Student: The target is the urease accessory protein UreF from Rhodobacterales: MPTEQSILTLSQWISPSYPVGSFTYSHGLEALVNLQWLGNADSLSEWLFNILQHGAARTDALFLAAAYKCNSDEALIEINRKARALASSQERLLEMDELGKAFKSVTEAVWPIEIDELVYPIAIGFCANVERIELNLTTSLYLQAYVSNLVSAAQRLMPLGQTEAQKIIKTLSPICLQVADETRDGNLDHIYSSVFISDIAAMKHETQVSRIFKT

The starting design is a 73-residue minibinder: EKLPKKKREALKTVFQYFGPVPIYIIKKQGVKLTSEEIEALKRFKRDELSDDEQDKLFISLLKKLEKYKKIIN

Where do they meet?

Tutor: On the binder's first helix, Ala10, Leu11, Thr13 and Val14 cover a patch formed by target His27, Ala31, Leu32, Leu35 and Trp37. Binder Gln16 and Tyr17 reach toward target Glu91, and binder Phe18 sits among nonpolar residues. The second helix lies against target Trp47, Asn50, Ile51 and His54, and the fourth meets target Trp37. All structures and outcomes here are computed, not measured, and reflect how a structure prediction model rates the interface.

Student: The first trial on the binder is Tyr17Thr/Phe18Asn. Tyr17 rests on target Gly28 and Glu91, and Phe18 on target Gly28, Leu29, Leu32, Trp47 and Ile51. What happens?

Tutor: Predicted affinity decreases sharply, and the binder can no longer be placed reliably. Small polar side chains probably cannot fill the space these rings occupy, though the loss cannot be assigned to either edit alone.

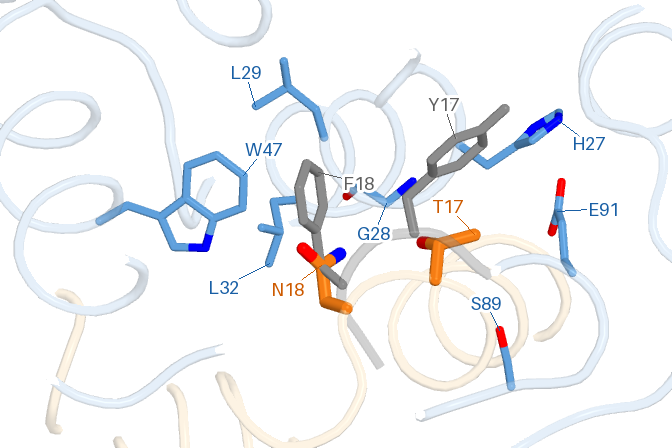
Tyr17Thr/Phe18Asn, with old side chains gray, new ones orange and target residues blue, including Gly28, Leu32, Trp47 and Glu91. The close-ups each come from a single predicted structure, whose polar contacts are dashed; only those that persist from model to model count as bonds in the text.

Student: In the binder's second helix, Tyr24 lies against target His54 and hydrogen-bonds to it. What about Tyr24Lys?

Tutor: It scores below the starting design. Lysine still meets His54, but without the hydrogen bond, which may be part of the cost. The binder also shifts, losing packing against target Glu91 and Leu29.

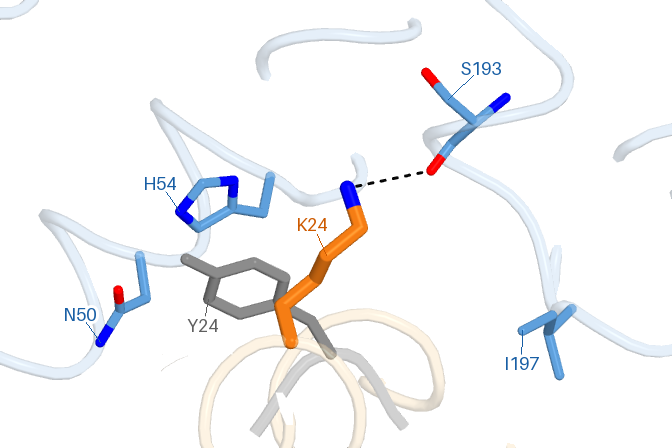
Tyr24Lys beside target Asn50, His54, Ser193 and Ile197.

Student: Val31Asn changes a binder loop residue that has no lasting contact with the target. How does it fare?

Tutor: It is predicted to be helpful, so this design becomes the reference, the running best on which edits are made and judged. Asn31 makes no lasting contact either. Elsewhere, binder Ile71 gains target Gln36, and binder Phe18 loses target Leu29. A polar residue may suit the loop, but the contacts do not explain the gain.

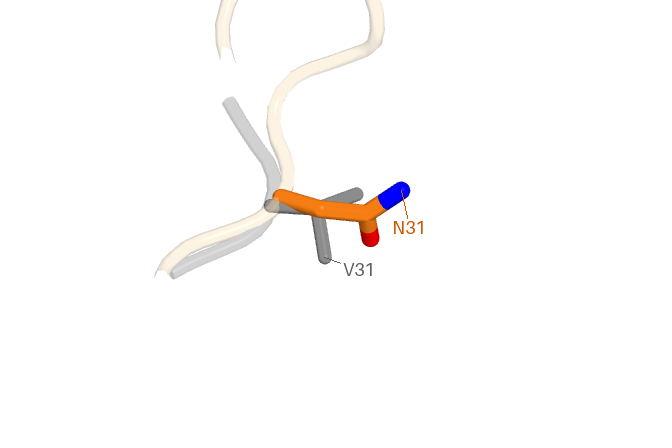
Val31Asn, with no target residue near enough to show.

Student: Next is Phe18Thr/Tyr68Leu. Phe18 now touches target Gly28, Leu32, Trp47 and Ile51, while Tyr68, in the fourth helix, leans on target Trp37 and Trp47.

Tutor: The pair is predicted to be severely damaging, and no dependable binding arrangement emerges. Replacing both rings with smaller side chains probably strips away too much packing around the target's tryptophans. Each edit's share is unknown.

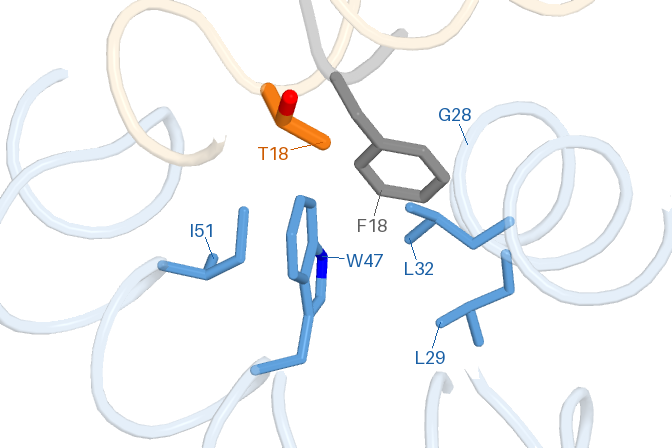
Phe18Thr among target Gly28, Leu29, Leu32, Trp47 and Ile51.

Student: And Tyr17Leu? In the reference, that tyrosine sits against target His27, Gly28 and Glu95.

Tutor: It underperforms in silico. Leucine only grazes target His27, Gly28, Ser88, Ser89 and Glu91, and binder Gln16 loses its hydrogen bond to that glutamate. This fairly polar surface seems to suit a long ring with a hydroxyl better than a shorter hydrocarbon.

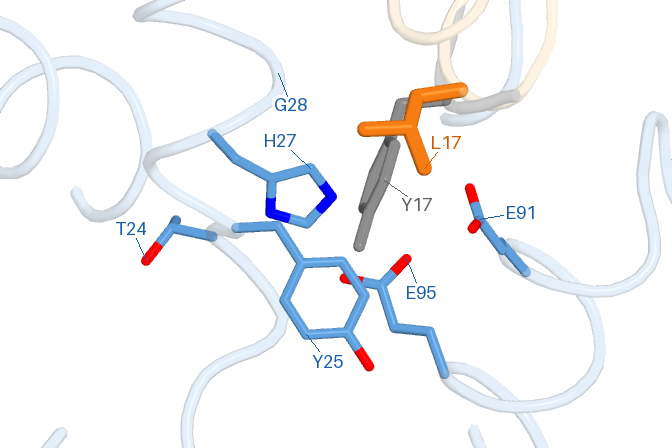
Tyr17Leu near target His27, Gly28, Glu91 and Glu95.

Student: What does Tyr24Leu/Leu62Tyr do? Tyr24 contacts target His54, and Leu62, in the fourth helix, contacts target Trp37.

Tutor: Predicted affinity decreases. Both positions keep their partners, and Leu24 adds target Ile200. The binder moves, picking up target Trp47, Ala201 and Met203, while binder Gln16 and Tyr17 give up interactions with target Ser89, Glu91 and His27. The new contacts apparently do not repay those lost.

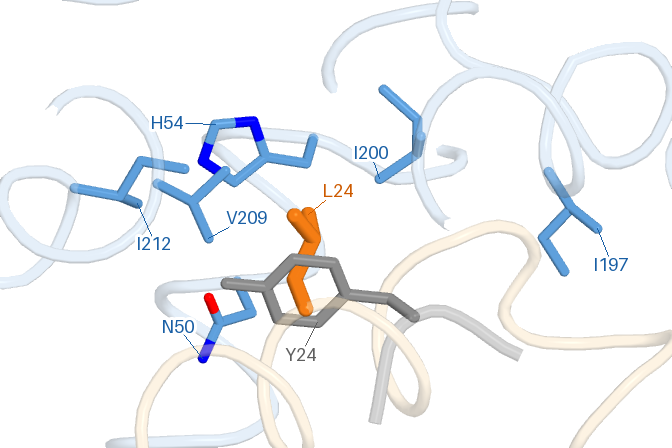
Tyr24Leu with target Asn50, His54, Ile197 and Ile200.

Student: Lys42Ser/Leu62Phe pairs a third-helix lysine, which has no regular target partner, with that same leucine on target Trp37. What is the verdict?

Tutor: It is predicted to be harmful. Ser42 brushes target Ile200 and Lys204, and Phe62 stays on Trp37. Binder Ile25 gains target Trp47, but binder Val14 and Ile71 lose target Trp37 and Gln36, respectively. A ring at position 62 may crowd its neighbors, although neither aromatic replacement comes alone.

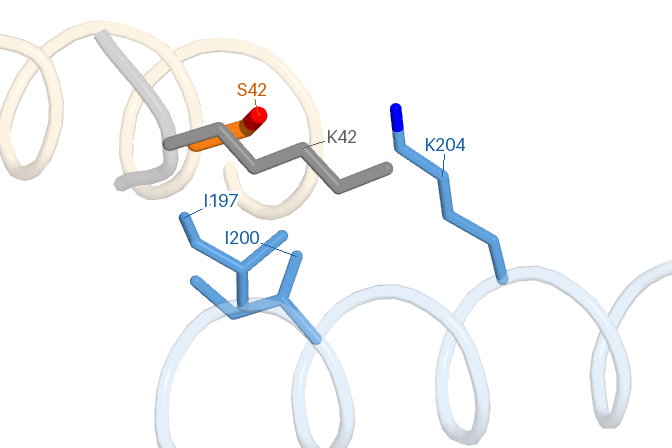
Lys42Ser near target Ile197, Ile200 and Lys204, with the old binder overlaid on the new pose.

Student: Tyr68Phe removes the hydroxyl from the ring that meets target Trp37 and Trp47. How does that compare?

Tutor: It scores below the reference. Phe68 has no persistent target contact, the binder shifts, and its links to target Glu91 and Gln36 through Gln16 and Ile71 are lost. The hydroxyl may hold the ring in place through polar interactions.

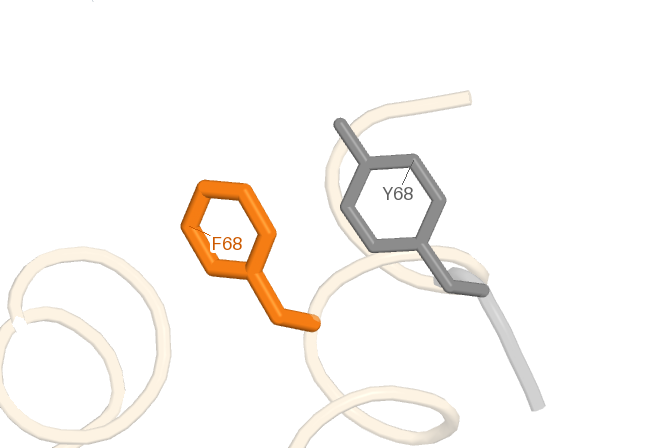
Tyr68Phe, with the old binder overlaid on the new pose and no target residue within drawing range.

Student: What about Ile25Leu, where the binder's second helix just skims target Asn50?

Tutor: Predicted affinity is about the same, so the reference stays. Leucine skims Asn50 too, as seems reasonable for a side chain of the same size and character. Binder Tyr17 gains target Glu91, while binder Ile71 leaves target Gln36.

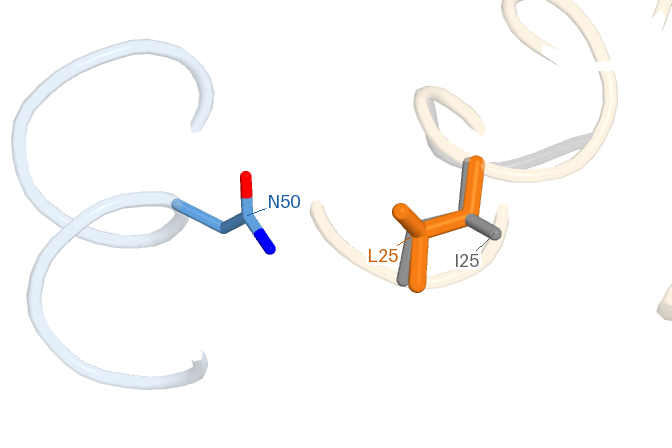
Ile25Leu beside target Asn50, with the old binder overlaid on the new pose.

Student: Ala10Glu puts a charge in the first helix, where alanine rests on target Ala31 and Leu35. What follows?

Tutor: It is predicted to be tolerated, with no advantage, and is not kept. Glutamate retains those partners and also touches and hydrogen-bonds to target Asn34. Among other rearrangements, binder Gln16 loses its hydrogen bond to target Glu91, so gains and losses may cancel.

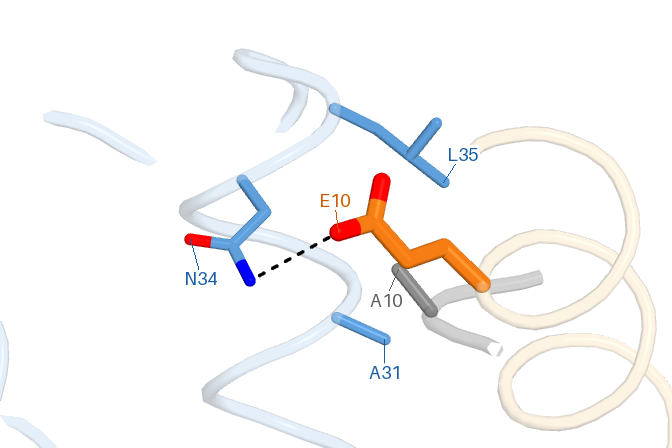
Ala10Glu against target Ala31, Asn34 and Leu35.

Student: Lys32Glu reverses a charge in a binder loop, at a position with no consistent target contact. Does it matter?

Tutor: It scores level with the reference, which stands. Glutamate finds no consistent partner either, which probably explains why the charge matters little. Binder Ile71 trades target Gln36 for Leu35.

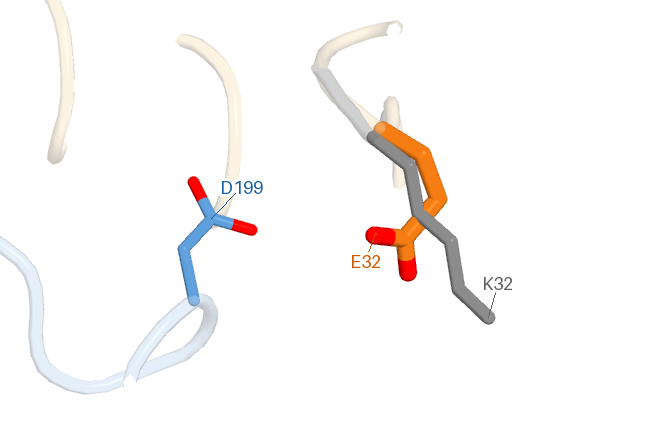
Lys32Glu and target Asp199, with the old binder overlaid on the new pose.

Student: Binder Gln16 makes backbone hydrogen bonds with target Ser88 and Ser89, lies against Ser89, and hydrogen-bonds to target Glu91. How does Gln16His do?

Tutor: It is predicted to be harmless but no better, so glutamine stays. Histidine keeps the backbone bond with Ser88 and the packing against Ser89, while the other bonds disappear. That suggests the bond to Glu91 is dispensable, so its loss in other trials should not be overinterpreted.

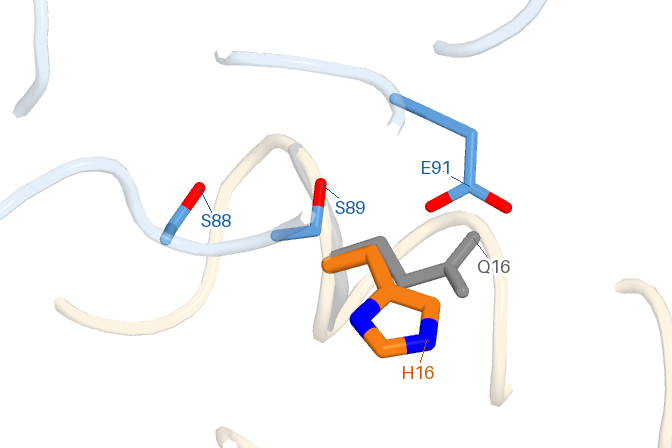
Gln16His near target Ser88, Ser89 and Glu91, with the old binder overlaid on the new pose.

Student: Near the end of the binder's fourth helix, Ile72 touches target Trp37. What comes of Ile72Tyr?

Tutor: Predicted affinity hardly moves, and the edit is not carried forward. Tyrosine lies against target Asn34 and Leu35 instead, hydrogen-bonding to the Asn34 backbone. It looks like an even exchange of contacts.

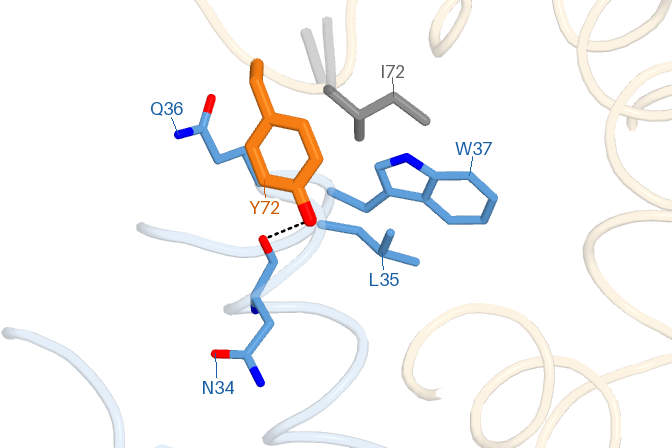
Ile72Tyr with target Asn34, Leu35, Gln36 and Trp37.

Student: In the same helix, Leu65 has only a glancing contact with target Trp37. And Leu65Met?

Tutor: It outperforms the reference in silico and replaces it, so Met65 joins Asn31. Methionine settles against Trp37, although binder Val14 loses that residue and binder Ile71 loses target Gln36. The longer, flexible side chain probably reaches the ring more easily, and sulfur tends to pack well against aromatics.

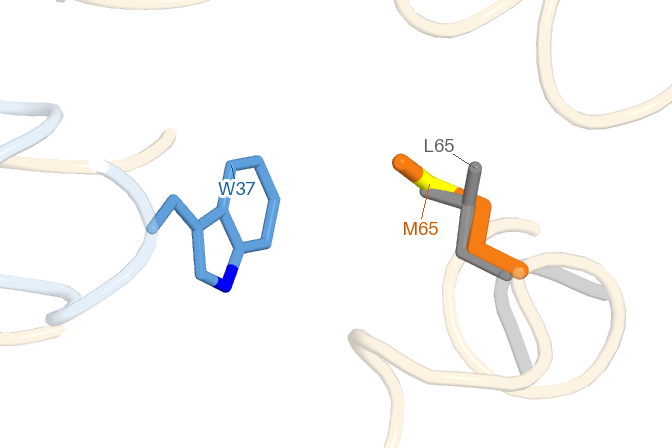
Leu65Met beside target Trp37, with the old binder overlaid on the new pose.

Student: Phe18Trp enlarges the ring that, in this reference, sits among target Gly28, Leu29, Leu32, Trp47 and Ile51. What is the result?

Tutor: It scores far below the reference. Tryptophan touches the same residues and even hydrogen-bonds to the Gly28 backbone, but the binder is displaced. The pocket may be too tight to accept a larger ring without disturbing the surrounding fit.

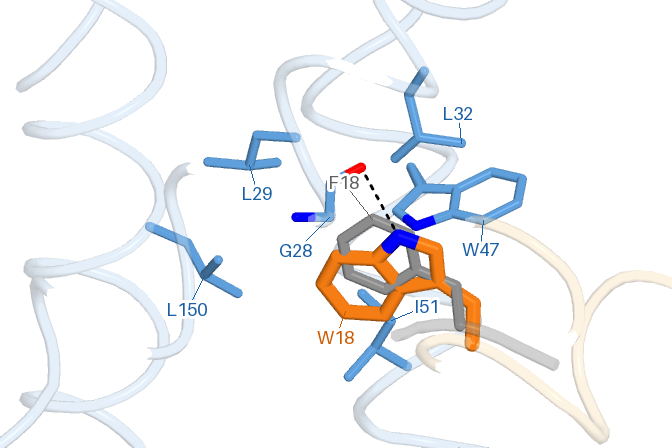
Phe18Trp among target Gly28, Leu29, Leu32, Trp47 and Ile51.

Student: How does Tyr24Lys fare on the present reference, where the tyrosine contacts target Asn50 and His54?

Tutor: It is predicted to be very harmful. Lysine keeps only His54, the binder shifts, and binder Tyr68 comes off target Trp47. The change seems to disturb packing well beyond its own position.

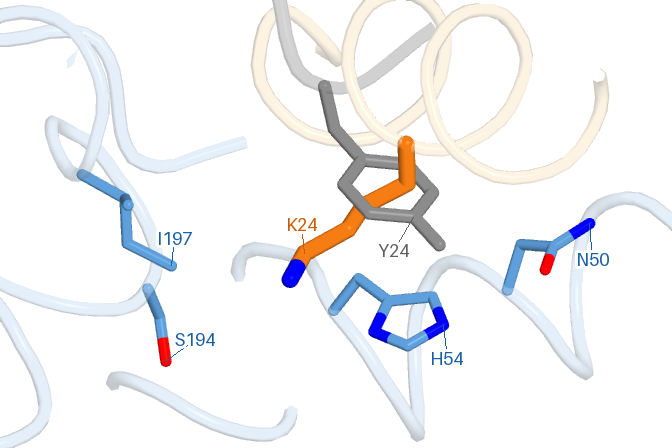
Tyr24Lys near target Asn50, His54, Ser194 and Ile197.

Student: And Tyr24Lys/Leu62Glu? It replaces the tyrosine on target Asn50 and His54 together with the leucine on target Trp37.

Tutor: Predicted affinity increases, and both edits enter the reference. Lys24 contacts His54, while Glu62 only grazes Trp37. The binder repositions, bringing its Val14 onto target Leu35 and Trp37 and its Phe15 onto Trp37, at the expense of contacts with target Ser89 and His27. Since Tyr24Lys alone scores so poorly on the same background, Leu62Glu makes the difference here, perhaps by leaving Trp37 open to the first helix. Whether it would help without Lys24 is unknown.

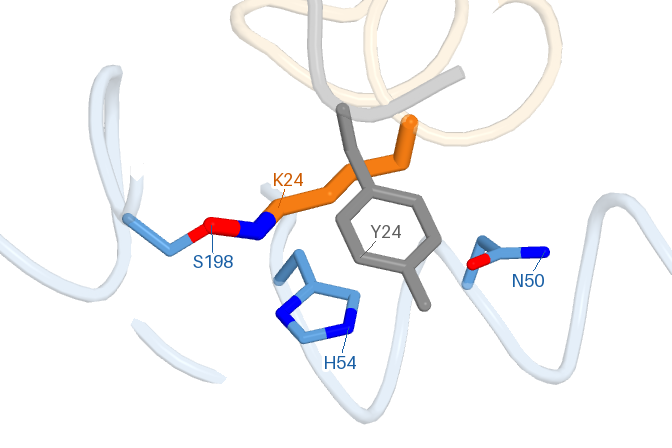
Tyr24Lys beside target Asn50, His54 and Ser198.

Student: Binder Pro20, in the second helix, rests on target His54 and Val195. What does Pro20Phe do?

Tutor: It underperforms badly in silico. Phenylalanine meets target Phe196 instead. Binder Tyr17 loses its backbone hydrogen bond with target Ser88, and binder Lys69 exchanges a hydrogen bond to target Gln36 for packing on target Trp37. Compact, rigid proline probably sets the local shape in a way a bulky residue cannot.

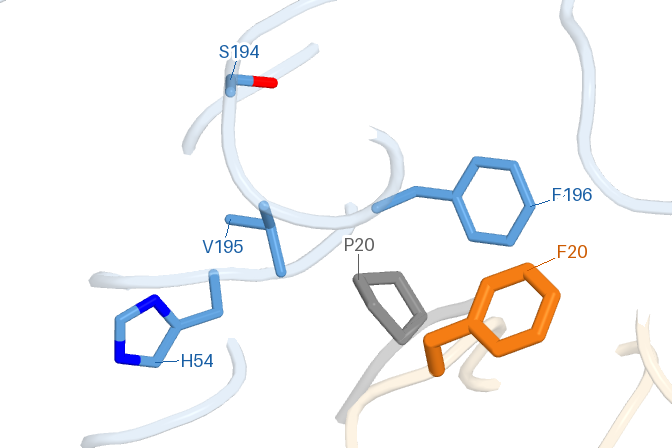
Pro20Phe with target His54, Ser194, Val195 and Phe196.

Student: Which design comes out best overall?

Tutor: The one carrying Tyr24Lys/Val31Asn/Leu62Glu/Leu65Met, which scores far above the start and has a confidently predicted interface: EKLPKKKREALKTVFQYFGPVPIKIIKKQGNKLTSEEIEALKRFKRDELSDDEQDKLFISLEKKMEKYKKIIN

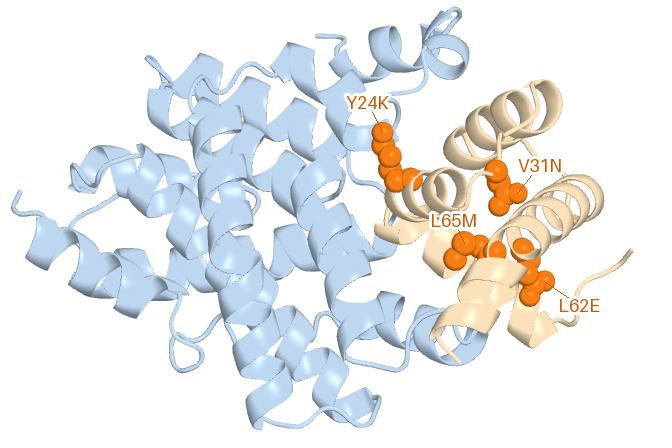
The whole final complex, with the target pale blue, the binder pale orange and side chains that differ from the start as orange spheres.

Student: So what does this target want from a binder?

Tutor: The predictions favor a closely fitted nonpolar center. Binder Phe18 sits among target Gly28, Leu32, Trp47 and Ile51, with binder Val21, Pro22 and Ile25 also covering Trp47. Binder Leu11, Val14, Phe15, Met65 and Ile72 gather around target Trp37, where methionine at 65 is preferred to leucine.

Around that center, they favor proline at binder position 20 and tyrosines at 17 and 68, which combine packing with polar bonds. In the final model, Tyr17 hydrogen-bonds to target Glu95, and Tyr68 to target Glu46 and Trp47. Asparagine is favored in the binder loop at 31, and Lys24 only alongside Glu62. Binder positions 10, 16, 25, 32 and 72 accept the replacements tried without gain.

The predictions argue against enlarging binder Phe18 or Pro20, putting leucine at 17, or removing the Tyr68 hydroxyl. Small polar residues at 18 and aromatic rings at 62 also look best avoided, though that evidence comes only from paired edits.